Scientist: The target is a heavy metal-associated domain protein from the Terrabacteria group: MSKLILEIDGMSCSNCVRHVEAALLDVDGVDVLEVEVGRAVVDTEVDEDTLRDALEEVGYELVSIED

The starting antibody Fv, with heavy (HC) and light (LC) chains each numbered sequentially, is: VH: EVQLVESGGGLVQPGGSLRLSCAASGFTSWLYTMNWVRQAPGKGLEWVGEIYKGINEETTHYAESVKGRFTISRDDSKNSLYLQMNSLKTEDTAVYYCARFLWVFIKRRSPEEYADPWGQGTTVTVSS VL: DIVMTQTPLSLSVTPGQPASISCKSSQSLQLLLGRNLLNWVLQKPGQSPQRLIYEVSNRDSGVPDRFSGSGSGTDFTLKISRVEAEDVGVYYCMQYYRLYTFGQGTKLEIK

Computed backbone of the complex, before any changes:
């Protein structure tokens, strides 16, 4: 598993951090370490497309991933 | 089955205090945003406040009309939340509901995980 | 605070006729990718409120298909194609974009 920093766009609401948190926690194989406006830190081997799909399902865009 | 049961309502004089309880069953309440909503006699619904424990730390938020006077807390060992009401006013007279609000919908969750249960309500009367 | 304004505040409808309720928000409820953070809640006489429609247009389990929701941004509508006696109650829109705010409610009665 590797620690990834997710840059996330579209977090314009007061509940948006909770939306992102819930979406990522719902993905098997993802350990959610931190979520804040515009960014999340996860520990996972799950691929980028799976992370992107989870975020888009709740209304947010995955902009980039850094190791 | 998912249930919420409020208790602790009653008659209290202006300036007094009262503590409401909400017992949750059928789900783990600290995994969700839990809310208090009130309804004054003959009036509409008014959101009062919320409590949420995320991966970081617990947060609470309050409607402006109750901020500084009301406090939401929880006891995870009893799967319960509380509304401490201080400096009560006659305009606080209402039925108080405990509710779970889902603010995000994820397709792969079951219909039961999508539910927004409300309790039956407990009545608070603030009168001299 | 986001203000939610419903019109009308009261409806009296002959059974079998349509009903329409408007809900307007003081600011957009729309996220970047187009989701709108608005629900409809029904309180039947003598009962606790219950969610009817989530995220503008999705009917909750057990809600008849004569109920439909639409709209985006700041303008939202709930329609009942043919009102039945069991539809009486007070209908609220609720935003969850910034904390939570209910509309004033629309009381539906049978005439």
């Amino acid at each position: 598993m590797s620690k990834l920093i997710l840059e996330i766009d579209g977090m314009s609401c007061s509940n948006c951090v909770r939306h992102v948190e819930a979406a990522l926690l719902d993905v098997d194989g993802v350990d959610v370490l931190e979520v804040e406006v515009g960014r999340a830190v996860v520990d996972t081997e799950v691929d980028e497309d799976t992370l992107r799909d989870a975020l888009e399902e709740v209304g947010y865009e995955l902009v980039s991933i850094e190791d | 089955e998912v249930q919420l049961v409020e208790s602790g309502g009653g008659l209290v004089q202006p300036g007094g205090s009262l503590r409401l309880s909400c017992a949750a069953s059928g789900f783990t309440s600290w995994l969700y945003t839990m809310n208090w909503v009130r309804q004054a006699p003959g009036k509409g619904l008014e959101w009062v406040g919320e409590i949420y424990k995320g991966i970081n730390e617990e947060t609470t938020h309050y409607a402006e009309s109750v901020k500084g006077r009301f406090t939401i807390s929880r006891d995870d060992s009893k799967n319960s939340l509380y509304l401490q009401m201080n400096s009560l006013k006659t305009e606080d007279t209402a039925v108080y509901y405990c509710a779970r609000f889902l603010w995000v919908f994820i397709k792969r969750r079951s219909p039961e995980e999508y539910a927004d249960p409300w309790g039956q309500g407990t009545t608070v009367t603030v009168s001299s | 605070d986001i203000v939610m304004t419903q019109t009308p505040l009261s409806l009296s409808v002959t059974p079998g006729q349509p009903a329409s309720i408007s809900c307007k928000s003081s600011q957009s409820l729309q996220l970047l990718l187009g989701r709108n953070l608005l629900n409809w809640v029904l309180q039947k006489p003598g009962q606790s409120p219950q969610r009817l429609i989530y995220e503008v247009s999705n009917r909750d389990s057990g809600v008849p298909d004569r109920f439909s929701g639409s709209g985006s941004g700041t303008d939202f509508t709930l329609k009942i194609s043919r009102v039945e006696a069991e539809d009486v109650g007070v209908y609220y829109c609720m935003q969850y974009y910034r904390l939570y705010t209910f509309g004033q409610g629309t009381k539906l009665e049978i005439k």

All structures and binding effects here are predictions, not measurements.

What does HC R108Y with LC L37N do?

Colleague: That variant ranks far lower than the start. HC Arg108 forms a salt bridge with target Asp26, and LC Leu37 rests against target His19. The replacements remove a charge and a hydrophobic side chain together, and no reliable pose emerges to show which matters more.

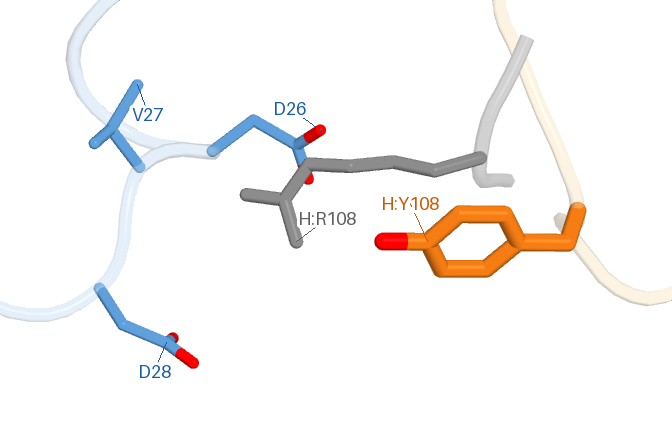
HC R108Y near target Asp26, with the old side chain gray, the new one orange and target residues blue. The close-ups each come from a single predicted structure, whose polar contacts are dashed; only those that persist from model to model count as bonds in the text.

Scientist: What about HC R108N alone?

Colleague: It ranks lower. Its pose is uncertain, but short, neutral asparagine cannot form a salt bridge with target Asp26, so losing the charge may be the cost.

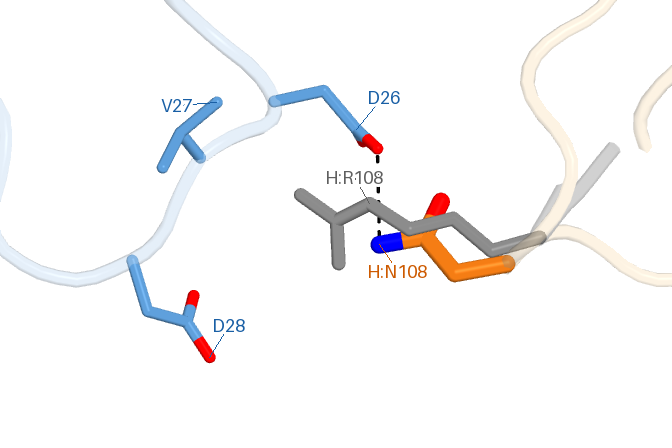
HC R108N beside target Asp26, Val27 and Asp28.

Scientist: And LC L37K alone?

Colleague: It is predicted to bind more weakly, again without a dependable pose. Leucine's nonpolar surface probably suits the ring of target His19 better than a charged lysine does.

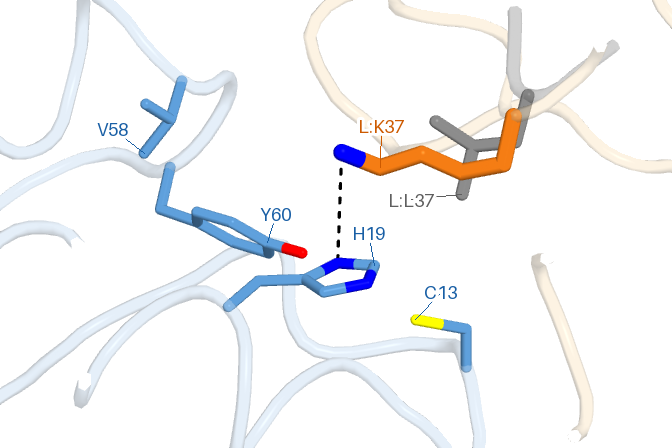
LC L37K with target Cys13, His19, Val58 and Tyr60.

Scientist: How does HC W103I fare?

Colleague: It ranks far higher and becomes the parent sequence. Both versions of this CDR-H3 residue pack against target Arg18 and His19 and hydrogen-bond to His19 through their backbone. The contacts therefore don't explain the gain, though a less bulky side chain may fit this helix more easily.

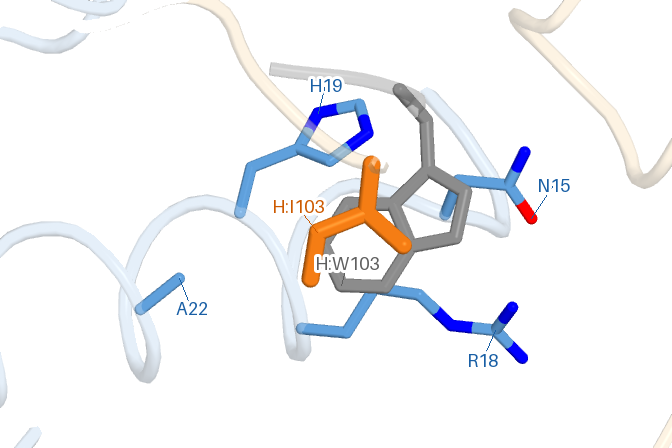
HC W103I with target Asn15, Arg18, His19 and Ala22.

Scientist: What happens with HC T33W?

Colleague: It is expected to be a much weaker binder than the parent sequence. Threonine in CDR-H1 only grazes target Arg18, whereas tryptophan packs against it. Some contacts appear elsewhere, but HC Tyr52 loses its packing with target Arg18, and HC Trp30 with target Ala22 and Leu25. The large ring seems to crowd out its neighbors.

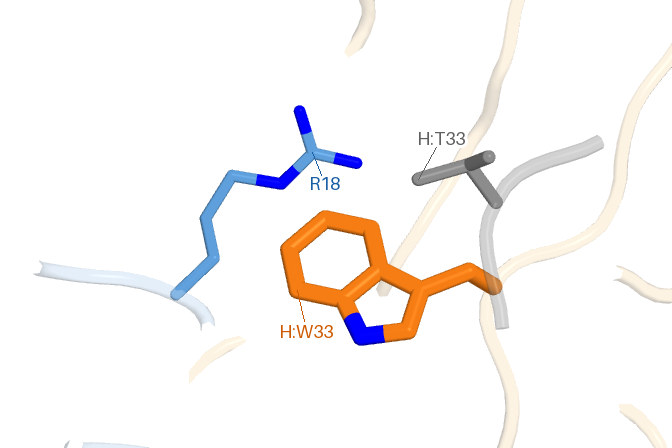
HC T33W beside target Arg18.

Scientist: And HC T33F?

Colleague: It also ranks far lower. The pose is unreliable, but two poor results with aromatic rings suggest that only a small residue fits beside target Arg18.

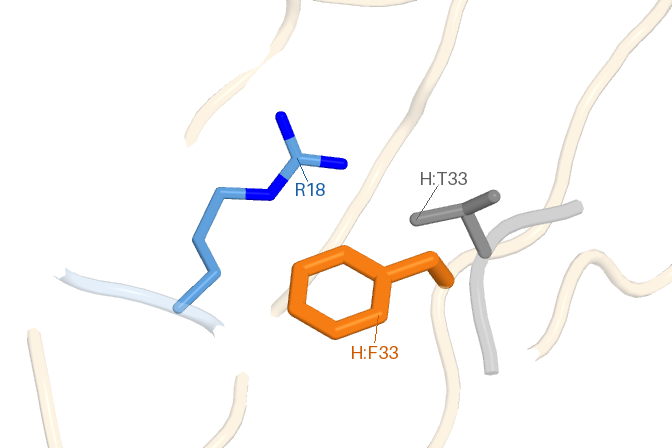
HC T33F beside target Arg18.

Scientist: What does LC L31V do?

Colleague: It is predicted to bind much more weakly. Leucine in CDR-L1 lies against target Tyr60, while valine merely brushes target Cys13 and Gly59. LC Leu33 loses its contact with that tyrosine too, so valine is probably too short to hold this hydrophobic patch together.

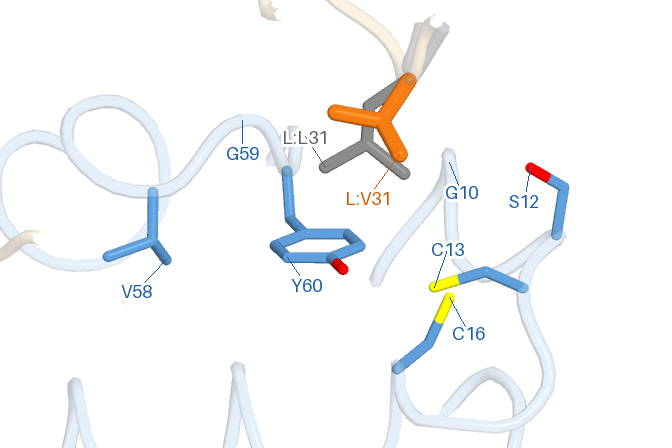
LC L31V with target Cys13, Gly59 and Tyr60.

Scientist: How about HC R108K?

Colleague: It ranks about the same, and the parent sequence stays. Arginine here bridges to target Asp26 and Glu57, whereas lysine makes no persistent contact. Given the asparagine result, positive charge near this acidic patch may count for more than a particular salt bridge.

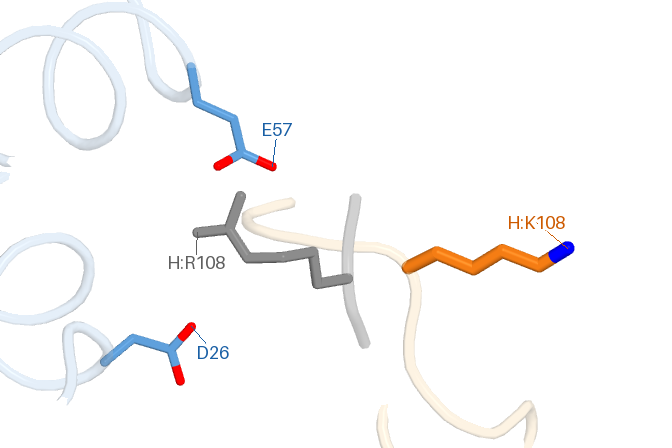
HC R108K with target Asp26 and Glu57.

Scientist: What comes of HC I106L with LC R98D?

Colleague: This variant is predicted to bind more tightly, and both replacements enter the parent sequence. HC Leu106 keeps isoleucine's packing with target Asp26 and trades target Glu57 for Ala23. LC Arg98 only packs against target Ser14, while aspartate adds hydrogen bonds to that serine's side chain and backbone. A carboxylate suits those donors, but either replacement could account for the gain.

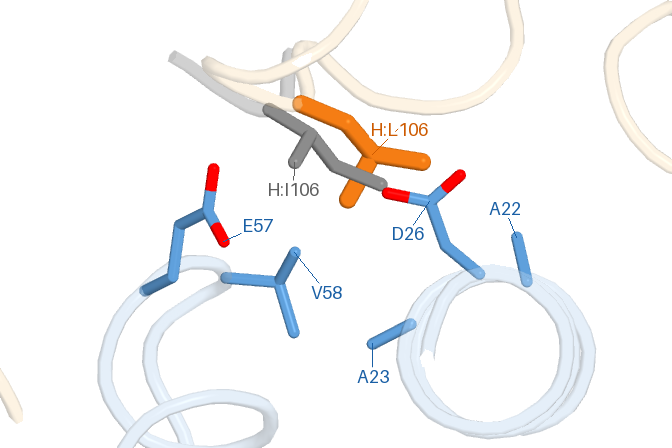
HC I106L with target Ala22, Ala23, Asp26 and Glu57.

Scientist: And LC Y96V?

Colleague: It ranks higher and is carried forward. The backbone hydrogen bond from this CDR-L3 position to target Asn15 persists. Elsewhere, LC Arg35 gains a hydrogen bond to the backbone of target Val58, and HC Ile55 loses its backbone bond to target Glu21. The local contact offers no explanation, though removing the ring may let nearby loops settle differently.

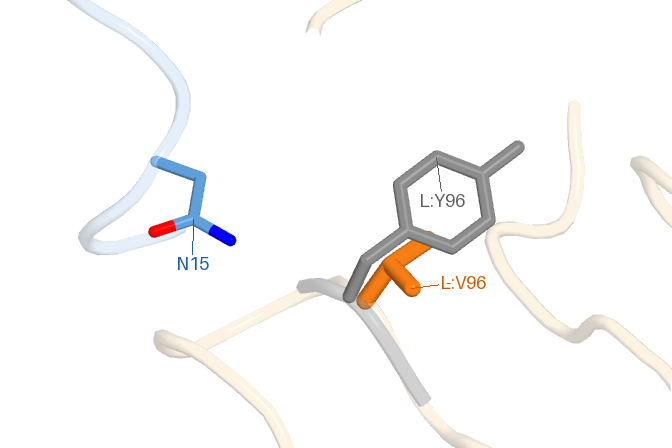
LC Y96V beside target Asn15.

Scientist: What about HC G54H/I55Y?

Colleague: The pair is expected to give a weaker binder. Both new CDR-H2 residues hydrogen-bond to and pack against target Glu21, which glycine hardly reaches. However, isoleucine's packing with target Leu25 and Glu34 disappears, as does that of HC Thr33 with target Arg18. The added polar bonds apparently don't repay the lost packing, although the two replacements' effects can't be separated.

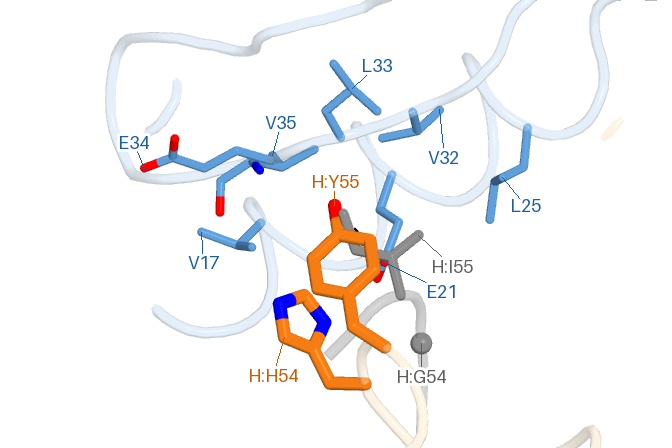
HC G54H/I55Y with target Glu21, Leu25, Val32 and Glu34.

Scientist: How does HC Y52K compare?

Colleague: It ranks far lower. Lysine still packs against target Arg18 and turns tyrosine's hydrogen bond with target Glu21 into a salt bridge. LC Leu37 gains contact with target His19, but HC Trp30 loses target Ala22, Leu25 and Asp26. The tyrosine ring may support that neighboring packing, and a positive charge beside target Arg18 may be costly.

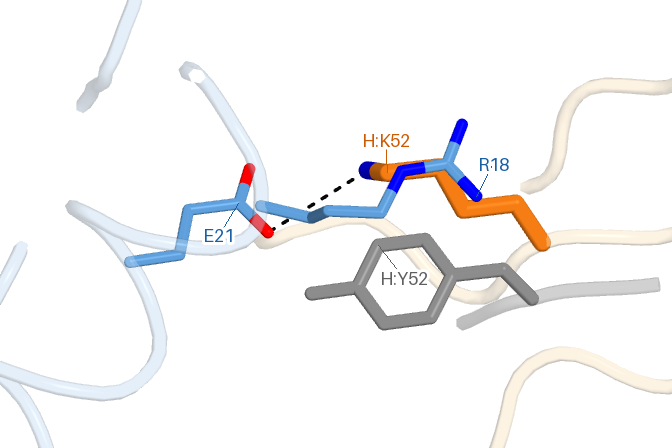
HC Y52K with target Arg18 and Glu21.

Scientist: And HC I55F with LC L99Q?

Colleague: Weaker binding is predicted. HC Phe55 keeps target Leu25 and gains a backbone hydrogen bond to target Glu21, but loses the target's strand residues Val32 and Glu34. LC Gln99 adds a hydrogen bond to target Ser14. Isoleucine may fit between helix and strand better than a ring, though neither aromatic replacement appears alone.

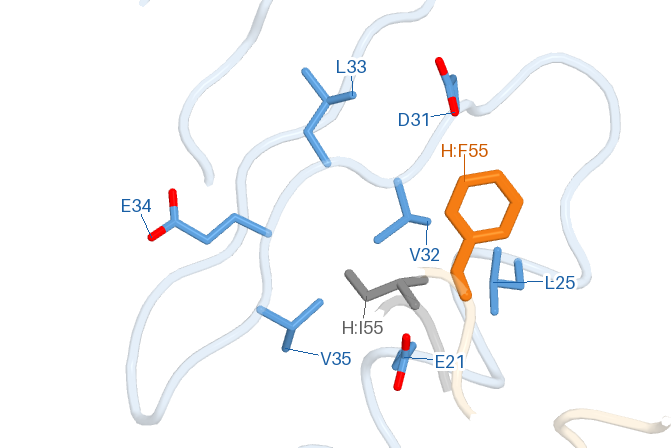
HC I55F with target Glu21, Leu25, Val32 and Glu34.

Scientist: What does HC W30Y do?

Colleague: The ranking is essentially unchanged, so tryptophan stays. Tyrosine covers the same target residues, Ala22, Leu25 and Asp26, and adds a hydrogen bond to the aspartate, while HC Leu106 loses target Ala23. Either ring seems able to cover this face of the helix.

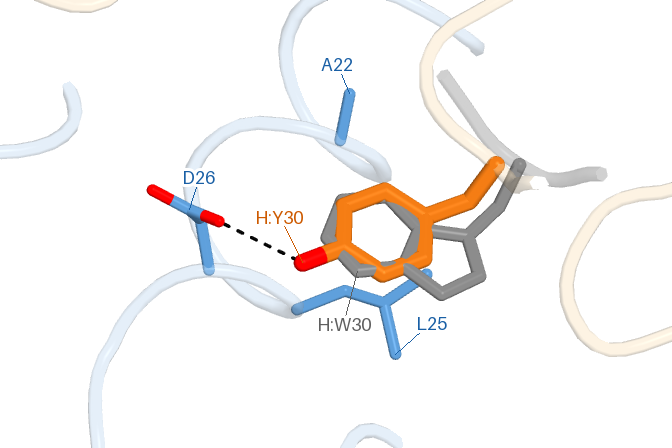
HC W30Y with target Ala22, Leu25 and Asp26.

Scientist: How about LC D98E?

Colleague: It is expected to be a weaker binder. Glutamate keeps the charge but loses aspartate's hydrogen bonds to target Ser14, only skimming that residue and Asn15. The extra methylene probably carries the carboxylate out of position.

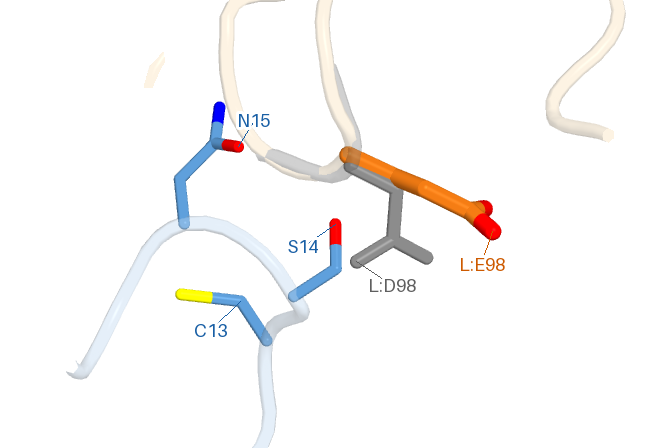
LC D98E with target Cys13, Ser14 and Asn15.

Scientist: And HC I103K?

Colleague: It ranks about level with the parent sequence, which keeps isoleucine. Lysine retains the packing with target Arg18 and the backbone bond to target His19, though it no longer packs against the histidine. This fits the idea that the position accepts different side chains slimmer than tryptophan.

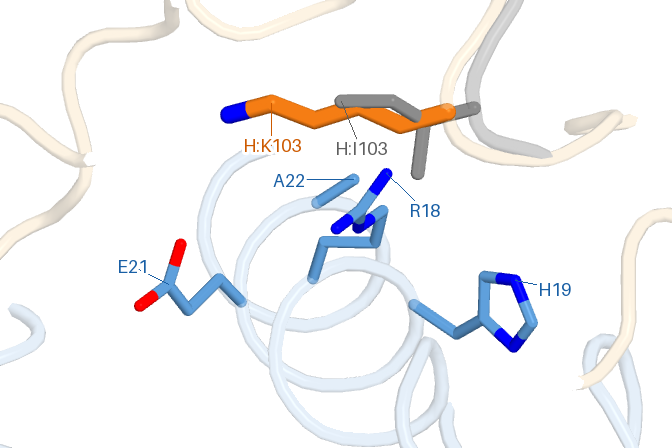
HC I103K with target Arg18, His19, Glu21 and Ala22.

Scientist: What happens with LC L31I/Y97F?

Colleague: It ranks lower. LC Ile31 still reaches target Tyr60 and adds Gly59, but LC Leu33 loses that tyrosine, as it does in the valine variant. LC Phe97 keeps its packing with target Ser12 and Cys13 but lacks the hydroxyl that bonds to the serine, and one backbone bond to target Asn15 also goes. Either replacement could be responsible.

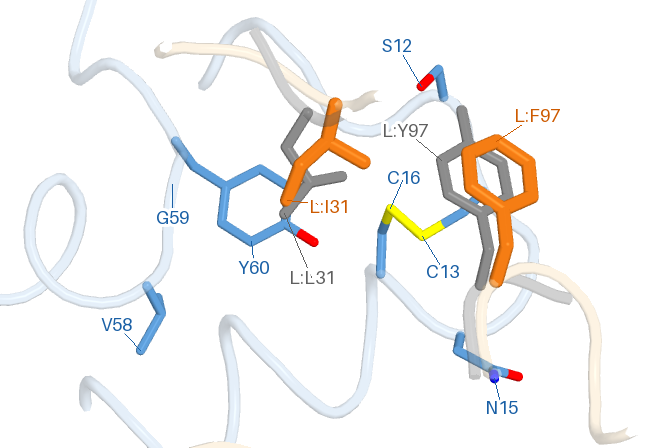
LC L31I/Y97F with target Ser12, Cys13, Asn15, Gly59 and Tyr60.

Scientist: Which variant ranks highest overall?

Colleague: The one carrying HC W103I/I106L and LC Y96V/R98D. It ranks far higher than the start, and its interface is predicted with confidence: VH: EVQLVESGGGLVQPGGSLRLSCAASGFTSWLYTMNWVRQAPGKGLEWVGEIYKGINEETTHYAESVKGRFTISRDDSKNSLYLQMNSLKTEDTAVYYCARFLIVFLKRRSPEEYADPWGQGTTVTVSS VL: DIVMTQTPLSLSVTPGQPASISCKSSQSLQLLLGRNLLNWVLQKPGQSPQRLIYEVSNRDSGVPDRFSGSGSGTDFTLKISRVEAEDVGVYYCMQVYDLYTFGQGTKLEIK

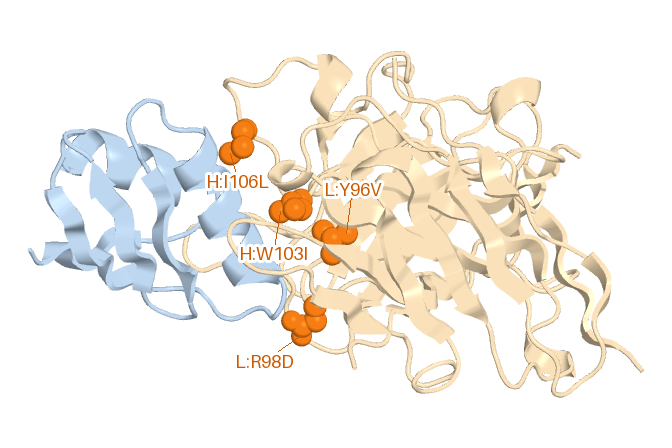
The final complex, with the target pale blue, the binder pale orange and side chains that differ from the start as orange spheres.

Scientist: So what does this target want from a binder?

Colleague: Along the target helix bearing Arg18 and His19, the predictions favor isoleucine or lysine over tryptophan at HC 103, an aromatic ring at HC 30, and probably isoleucine at HC 55. Target Arg18 is held by a salt bridge from HC Glu50, with small HC Thr33 and aromatic HC Tyr52 alongside. Near target Asp26, HC Leu106 packs, HC Arg109 forms a salt bridge, and positive charge seems preferred at HC 108.

At the target's loops, they favor LC Leu31 against target Tyr60, valine over tyrosine at LC 96, and probably the hydrogen bonds from LC Tyr97 and Asp98 to target Ser12 and Ser14.

They argue against large rings at HC 33, lysine at HC 52 or LC 37, a shorter side chain at LC 31 and a longer acid at LC 98. They also caution against adding a polar contact at the expense of neighboring packing.